# A helical minibinder against an Actinomycetes nitroreductase

The starting design was a 93-residue minibinder that laid a long loop along a strand of an Actinomycetes nitroreductase and rested its helices on a neighbouring, largely hydrophobic surface. All structures and outcomes here are computed predictions, and real binding may differ.

Target sequence: MARRIPRWLARAPIPLYRHGLGRLLGRRLLMLEHRGRRSGLPRYVVLEVADREPGCLFIASGHGQDSQWFRNLRADPHVRVWTGPQRGVPARATVLTGEETRQRLEIYRRRHRRAAAALGRTLDIPELRDTGPLPADVDARLPLVRLDLGEG

Starting binder: EESGMVVHVFSFNPKKKGPFLFFEIESPGGEDREVMEAAFDLAKEIAAEAESEEEAVALVREVVREIGASREIERAILAMALYLFYASEEEER

Folding the sequences together gives this model.
């Protein structure tokens, strides 16, 4: 299949009717560069931004401990992030503790009840549908990671 | 099928402007930065241009045809564009 995609940027195939279109979008997603723990080579994943605070972003591993990007971040926390207008910004990944993970997921569940219920069904975490305490091991089943921007 | 991209879009209601539950696209190819970056940029432009889901789909297909992208890259661009399209409608101002 065709692999020469970078050259197409000079030939913008889509008419641009509104100025500054793409820079306002993409804050709900990020592209993450992480390093393969065995190969040492850079790898790329696009993830939903689960939460955002000044200077940092939060992401979740939907495959729990088995996500390759999550396992790679644990081996080497130095990454790069593309989100909104930011392109390849160095960042440092920190896996959140079980207590902090529970606290953030409780806030998420309160704010996004239908989404949390669907996530709980998909990941077999039925407590995401409830209002009671999340399981003690929720961080093992749905790990959260903080990305501190500019700390590379 | 050993193609490069895995797309996880768990919950999405385009008519209700509800939040996404979880979204992830993963490429097993670690050296395709330019491809992933271009796909991400393209999805952002399509989401900004489209005025409906149908238009977003049509724009993705047009672009994919012009650049000759694989089916997997087409799926990734479409997933990202639709996610961003409906997310931006929720937060539009």
């Amino acid at each position: 299949m065709a692999r020469r995609i970078p050259r197409w940027l000079a030939r913008a195939p889509i008419p641009l009717y509104r100025h500054g279109l793409g820079r306002l979008l993409g804050r709900r997603l990020l592209m993450l560069e992480h390093r393969g723990r065995r190969s040492g080579l850079p790898r790329y994943v696009v993830l939903e931004v689960a939460d955002r605070e000044p200077g940092c972003l939060f992401i979740a591993s939907g495959h729990g401990q088995d996500s390759q990007w999550f396992r790679n971040l644990r081996a080497d926390p130095h990454v790069r992030v593309w989100t909104g207008p930011q392109r390849g910004v160095p960042a440092r990944a920190t896996v959140l503790t079980g207590e902090e993970t529970r606290q953030r997921l409780e806030i998420y569940r309160r704010r996004h009840r239908r989404a949390a219920a669907a996530l709980g069904r998909t990941l077999d975490i039925p407590e995401l549908r409830d209002t009671g305490p999340l399981p003690a091991d929720v961080d093992a089943r749905l790990p959260l990671v903080r990305l501190d921007l500019g700390e590379g | 099928e050993e193609s490069g991209m895995v797309v996880h879009v768990f919950s999405f209601n385009p008519k209700k402007k509800g939040p996404f539950l979880f979204f992830e696209i993963e490429s097993p190819g670690g050296e395709d930065r330019e491809v992933m970056e271009a796909a991400f940029d393209l999805a952002k432009e399509i989401a900004a241009e489209a005025e409906s889901e149908e238009e977003a789909v049509a724009l993705v297909r047009e672009v994919v045809r012009e650049i000759g992208a694989s089916r997997e890259i087409e799926r990734a661009i479409l997933a990202m564009a639709l996610y961003l399209f409906y997310a931006s409608e929720e937060e539009e101002r």

Binder residues F23, I25 and S27 made backbone hydrogen bonds to target E48, V46 and Y44, like an added strand. The binder's first and third helices met over target L29.

## The loop and the helical face

The first variant was L21T+E24V+A47D. Binder L21 had lain against target Y108, A118 and L119, E24 had touched target L47 and hydrogen-bonded to W69, and A47 had grazed target L25. Predicted binding was weaker. In a shifted pose, T21 reached only target A115, and V24 kept L47 but lost the hydrogen bond. Both losses may have contributed.

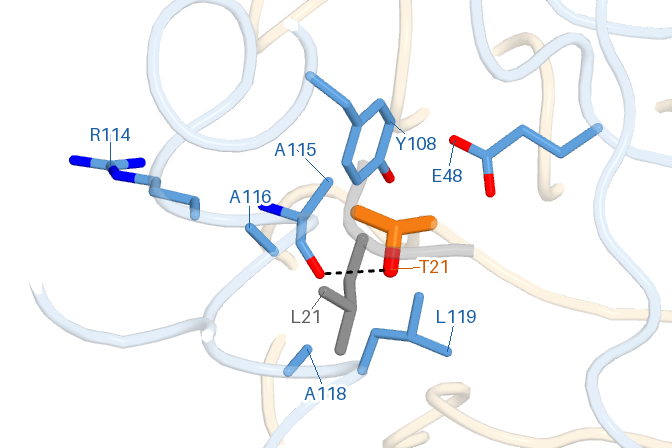
L21T near target Y108, A115 and L119, with the old side chain gray, the new one orange and target residues blue. Dashes in these pictures mark polar contacts in a single prediction; the description keeps to bonds found in a majority of the models.

L21A+F22R+F40L changed the same leucine and two phenylalanines. F22 had contacted target E48, S61 and G62, while F40 had covered target L29, L30, M31, V46 and W82. This variant was predicted to bind far worse than the start. The binder moved, and although R22 formed a salt bridge with target E48, A21 and L40 hardly reached the target. Shrinking two hydrophobic side chains probably outweighed the new charge pair.

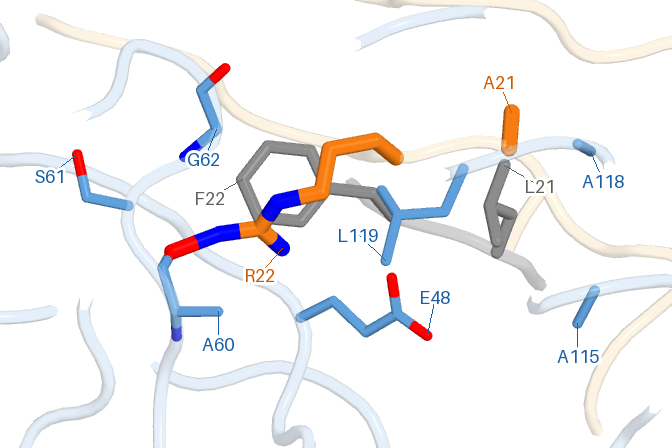
F22R and L21A with target E48, A60, G62 and L119.

In E45L+S88L, leucines replaced a glutamate that skimmed target L16 and G22 and a serine resting on target L25. The modelled interface deteriorated. L45 found target Y17 and L88 stayed on L25, while binder K44 lost target G26. These contacts offered no clear explanation.

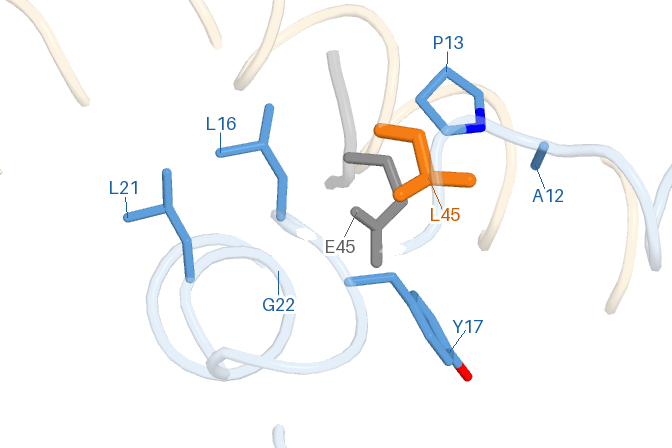
E45L beside target L16, Y17 and G22.

Next came H8K+P28D+E37W. H8 had touched target H63, P28 had brushed target R43, and E37 had made a hydrogen bond to target W82 and a salt bridge to R87. The result was far inferior to the start by the score. The pose changed, K8 and D28 had no lasting partners, and W37 lay on target M31 and W82 without either polar bond. Losing those bonds was a plausible cause, though not an isolated one.

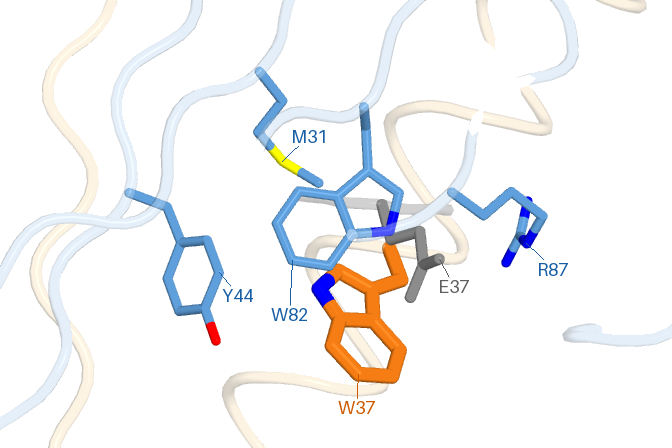
E37W among target M31, Y44, W82 and R87.

G29P+R33L+K44H altered a glycine with no regular partner, an arginine lying on target Y44 and W82, and a lysine touching target G26 near the positive R87. It was predicted to bind better and became the baseline, the design on which further variants were built. P29 settled against target L41 and R43, L33 kept both aromatic partners, and H44 contacted target L25 and G26. Binder E26 also gained a salt bridge to target R43. A stiffer loop, better hydrophobic packing and less charge repulsion could each have helped.

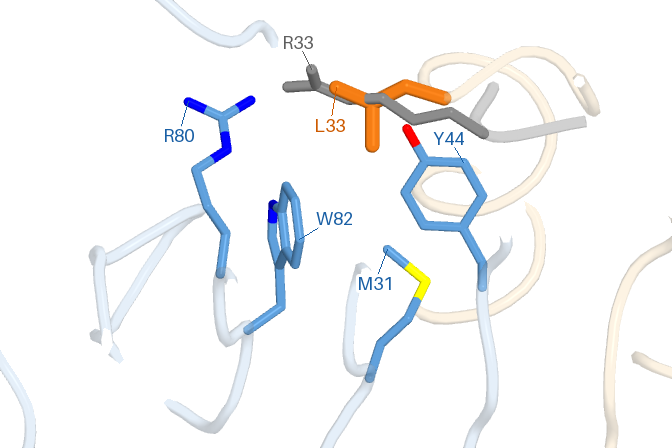
R33L next to target M31, Y44, R80 and W82.

## The loop's aromatic residues and the flanking helices

F10V+F20V shrank two aromatic side chains, the first lying against target G62, H63 and T122, the second just reaching target E48. Predicted binding was essentially unchanged, and the baseline stayed. V10 only grazed target T122 and V20 only grazed E48, suggesting that neither ring contributed much in this pose.

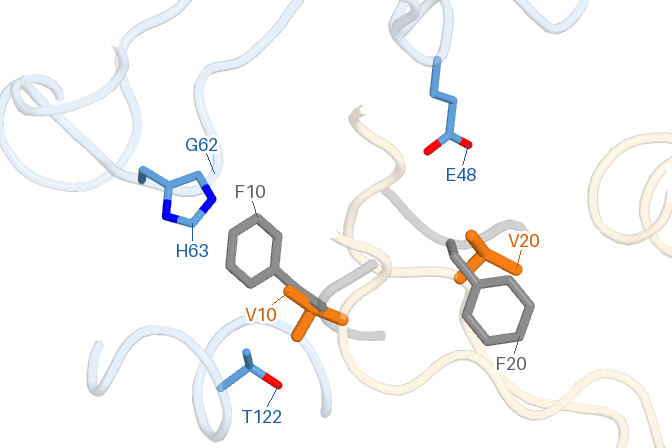
F10V and F20V with target E48, G62, H63 and T122.

On the third helix, L84F+E90Q replaced a leucine in contact with target L29 and a glutamate that made no consistent contact. The variant was far inferior to the baseline by the score. It could not be placed reliably on the target, so its contacts were unknown. The larger ring may have crowded the packing around target L29.

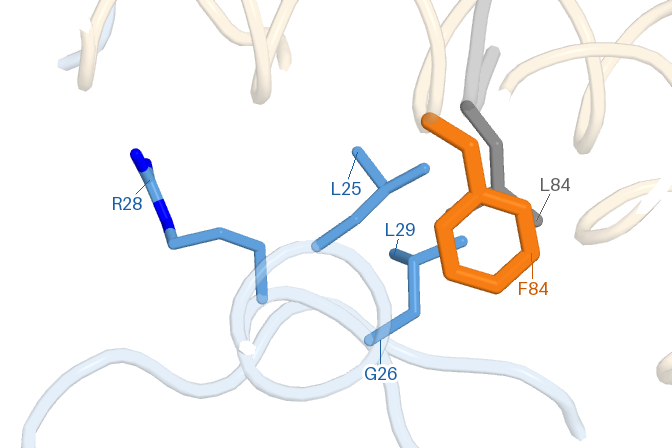
L84F near target L25, G26, R28 and L29.

L21I+M36E+E91F involved three separate contacts: L21 with target L119, M36 with target M31 and Y44, and the salt bridge from E91 to target R28. Predicted binding was much weaker. The pose shifted, with I21 still on target L119, E36 in the methionine's place and F91 scarcely reaching R28. A charge on a nonpolar patch and a broken salt bridge were both likely costs.

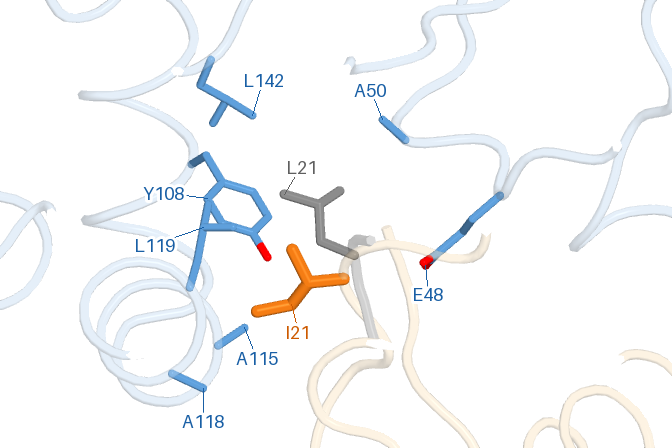
L21I among target E48, Y108, A118 and L119.

Before E26F+L33Y+A47L, binder E26 had paired with target R43 and touched V45, L33 had sat on target Y44 and W82, and A47 had skimmed target L25. The combination was predicted to be severely damaging. No dependable pose emerged, so lost charge pairing and excess bulk remained guesses.

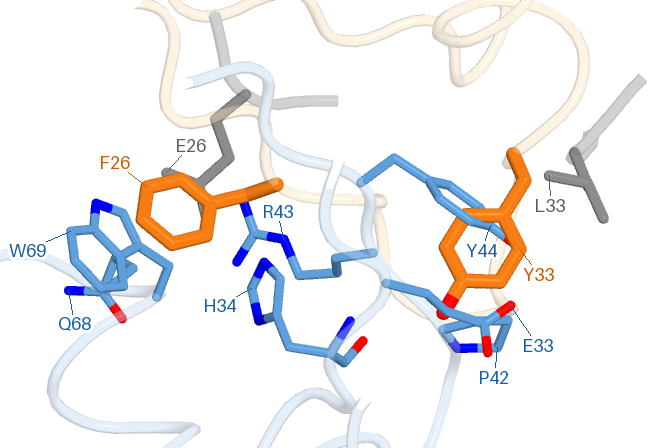
E26F and L33Y, overlaid on the baseline pose, near target H34, R43 and Y44.

E2D+F22R combined a substitution at a position without steady contact and one at the phenylalanine then lying against target G62, L119, L123 and L142. The modelled interface improved, and both were carried into the new baseline. D2 remained uninvolved, whereas R22 hydrogen-bonded to the backbone of target G62, used its own backbone to bond with E48 and H63, and lay along L119 and T122. Arginine, with its polar tip on a long nonpolar stem, seemed the likelier contributor. Its earlier poor showing therefore probably reflected the accompanying L21A and F40L, although the background also differed.

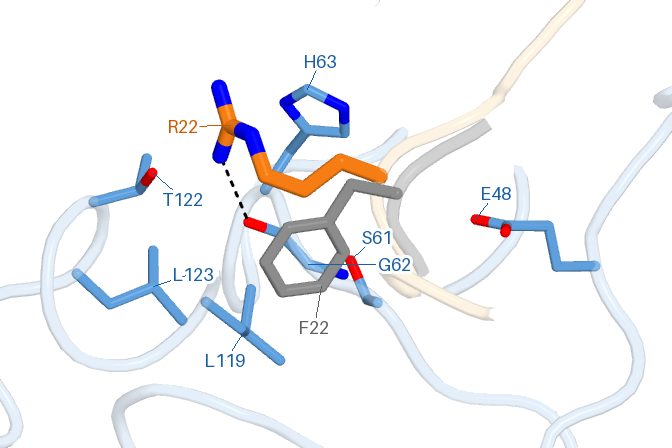
F22R with target E48, G62, H63, L119 and T122.

## Around target E48 and the hydrophobic patch

In the baseline for S3D+F20V+E45A, S3 had no regular partner, E45 touched target Y17, and F20 now lay on target A115 and A118 with a backbone hydrogen bond to E48. The variant was predicted to bind worse. The binder repositioned, leaving V20 just brushing target T122 and A45 on target I14. F20V had been tolerated earlier, so the ring may have mattered only once it had a surface to cover.

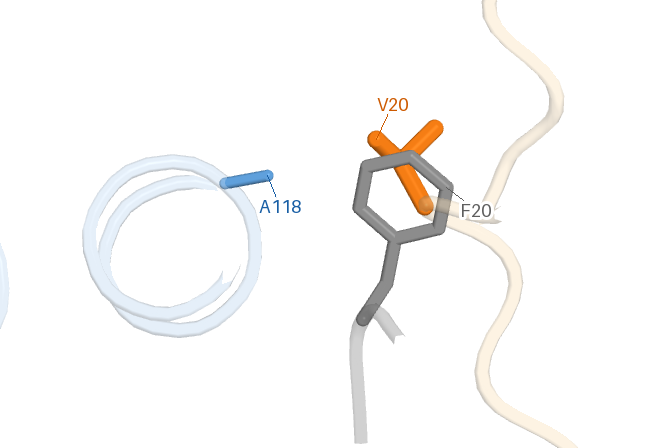
F20V beside target A118, with the old binder overlaid on the new pose.

F40V+E66L+Y83D changed the phenylalanine spanning the target's L29, M31 and W82 patch, a glutamate grazing target P13, and a tyrosine that touched target L29 and hydrogen-bonded to R28 and E48. The modelled interface deteriorated sharply. V40 retained only marginal contact and L66 had none. D83 formed a salt bridge with target R28 but sat near the negative E48. Repulsion may have added to the loss of packing at position 40, which resembled that seen with leucine.

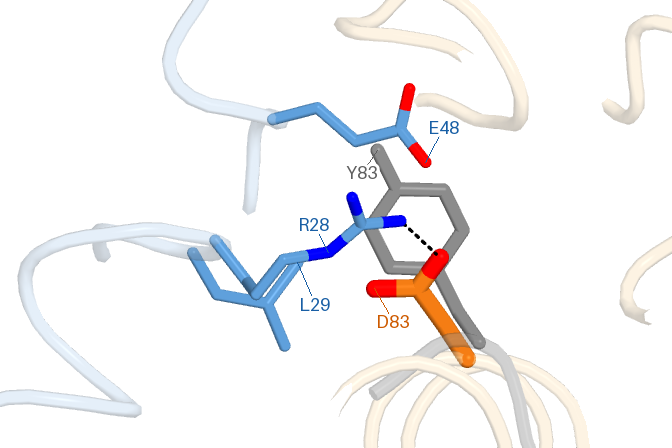
Y83D facing target R28, L29 and E48.

Of the residues changed in L33F+V35T+V63I, only L33 had been in steady contact, with target Y44 and W82. Predicted binding fell far below the baseline's. F33 kept both partners and added target M31, and T35 and I63 stayed off the interface, but binder F23, S27 and E34 each lost packing. The contacts did not readily explain so large a drop. The ring may have displaced its neighbours, or the valine substitutions may have disturbed the binder's own fold.

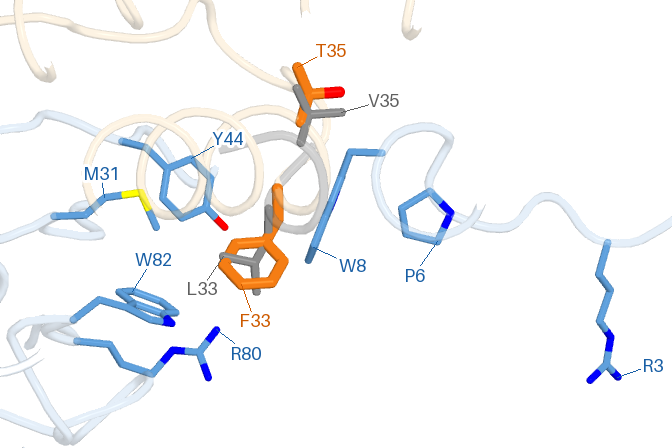
L33F and V35T near target W8, M31, Y44 and W82.

F20R+I67H put polar residues in place of the ring on target A115 and A118 and an isoleucine on target W8. By the score, it was inferior. H67 touched target W8 and L9, but R20 found no stable partner, and in the altered pose binder R22 and F23 lost their backbone hydrogen bonds to target E48. This again suggested that F20 helped seat the loop in this baseline.

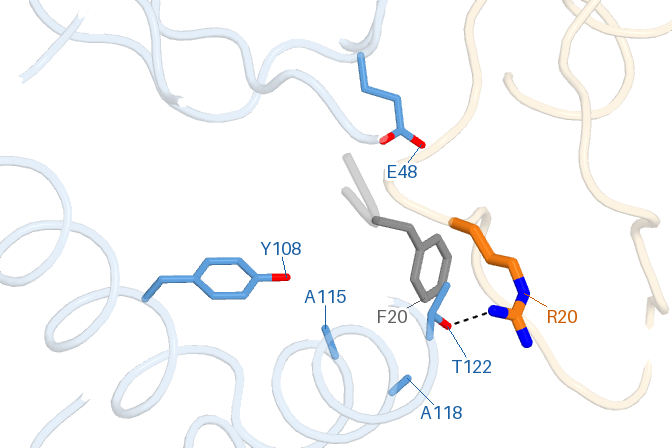
F20R with target E48, Y108, A115 and A118.

F23I+H44Q replaced a phenylalanine that contacted target L29 and E48 and a histidine lying on target L25 and G26. The pair was predicted to be damaging. I23 made only glancing contacts, while Q44 touched target G22 and G26 but not L25. The shorter, branched isoleucine probably could not fill the ring's space, though the glutamine may have shared the cost.

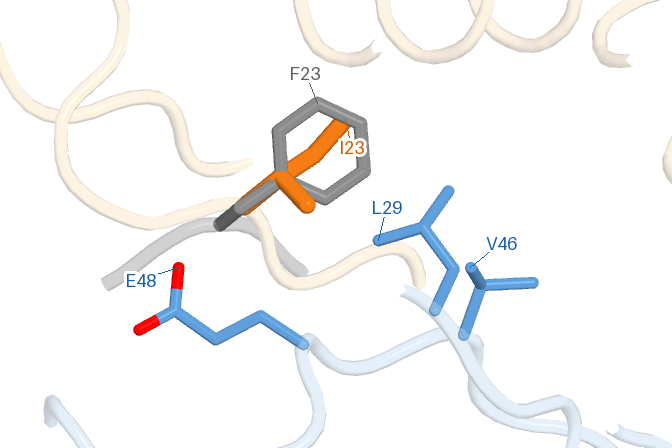
F23I alongside target L29, V46 and E48.

## The whole interface

The best design carried E2D+F22R+G29P+R33L+K44H. It was predicted to bind far better than the start, with a confidently modelled interface.

Final binder: EDSGMVVHVFSFNPKKKGPFLRFEIESPPGEDLEVMEAAFDLAHEIAAEAESEEEAVALVREVVREIGASREIERAILAMALYLFYASEEEER

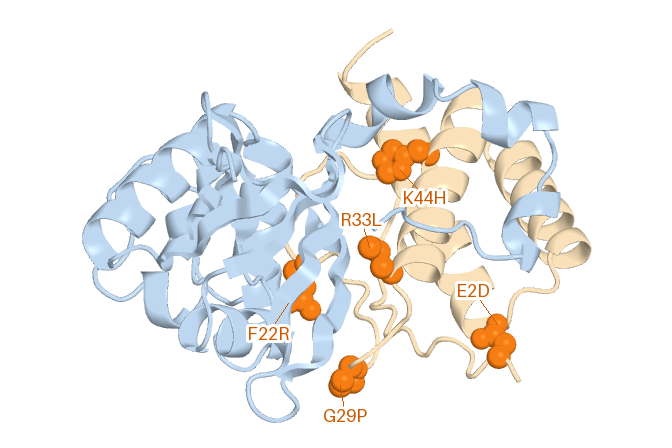
The final complex, with the target pale blue, the binder pale orange and side chains that differ from the start as orange spheres.

The predictions favored a binder loop whose backbone paired with the target strand at Y44 and V46. Along that loop, they preferred hydrophobic F20 and L21 against the target surface from Y108 to L119, arginine at 22 beside target G62 and H63, and an aromatic ring at 23. On the helices, the preferred set was a large F40 flanked by M36, Y83 and L84, covering the patch around target L29 and M31. Binder P29, L33 and H44 were favored as a group. Around the rim, binder E26, E37 and E91 met target R43, R87 and R28 respectively, and binder E24 hydrogen-bonded to target W69.

Because substitutions came in combinations, individual warnings remain inferences. The predictions generally disfavored shrinking binder positions 21, 23 or 40, putting aromatic rings at 33 or 84, placing acids at 36 or 83, and trading the paired glutamates for hydrophobic residues.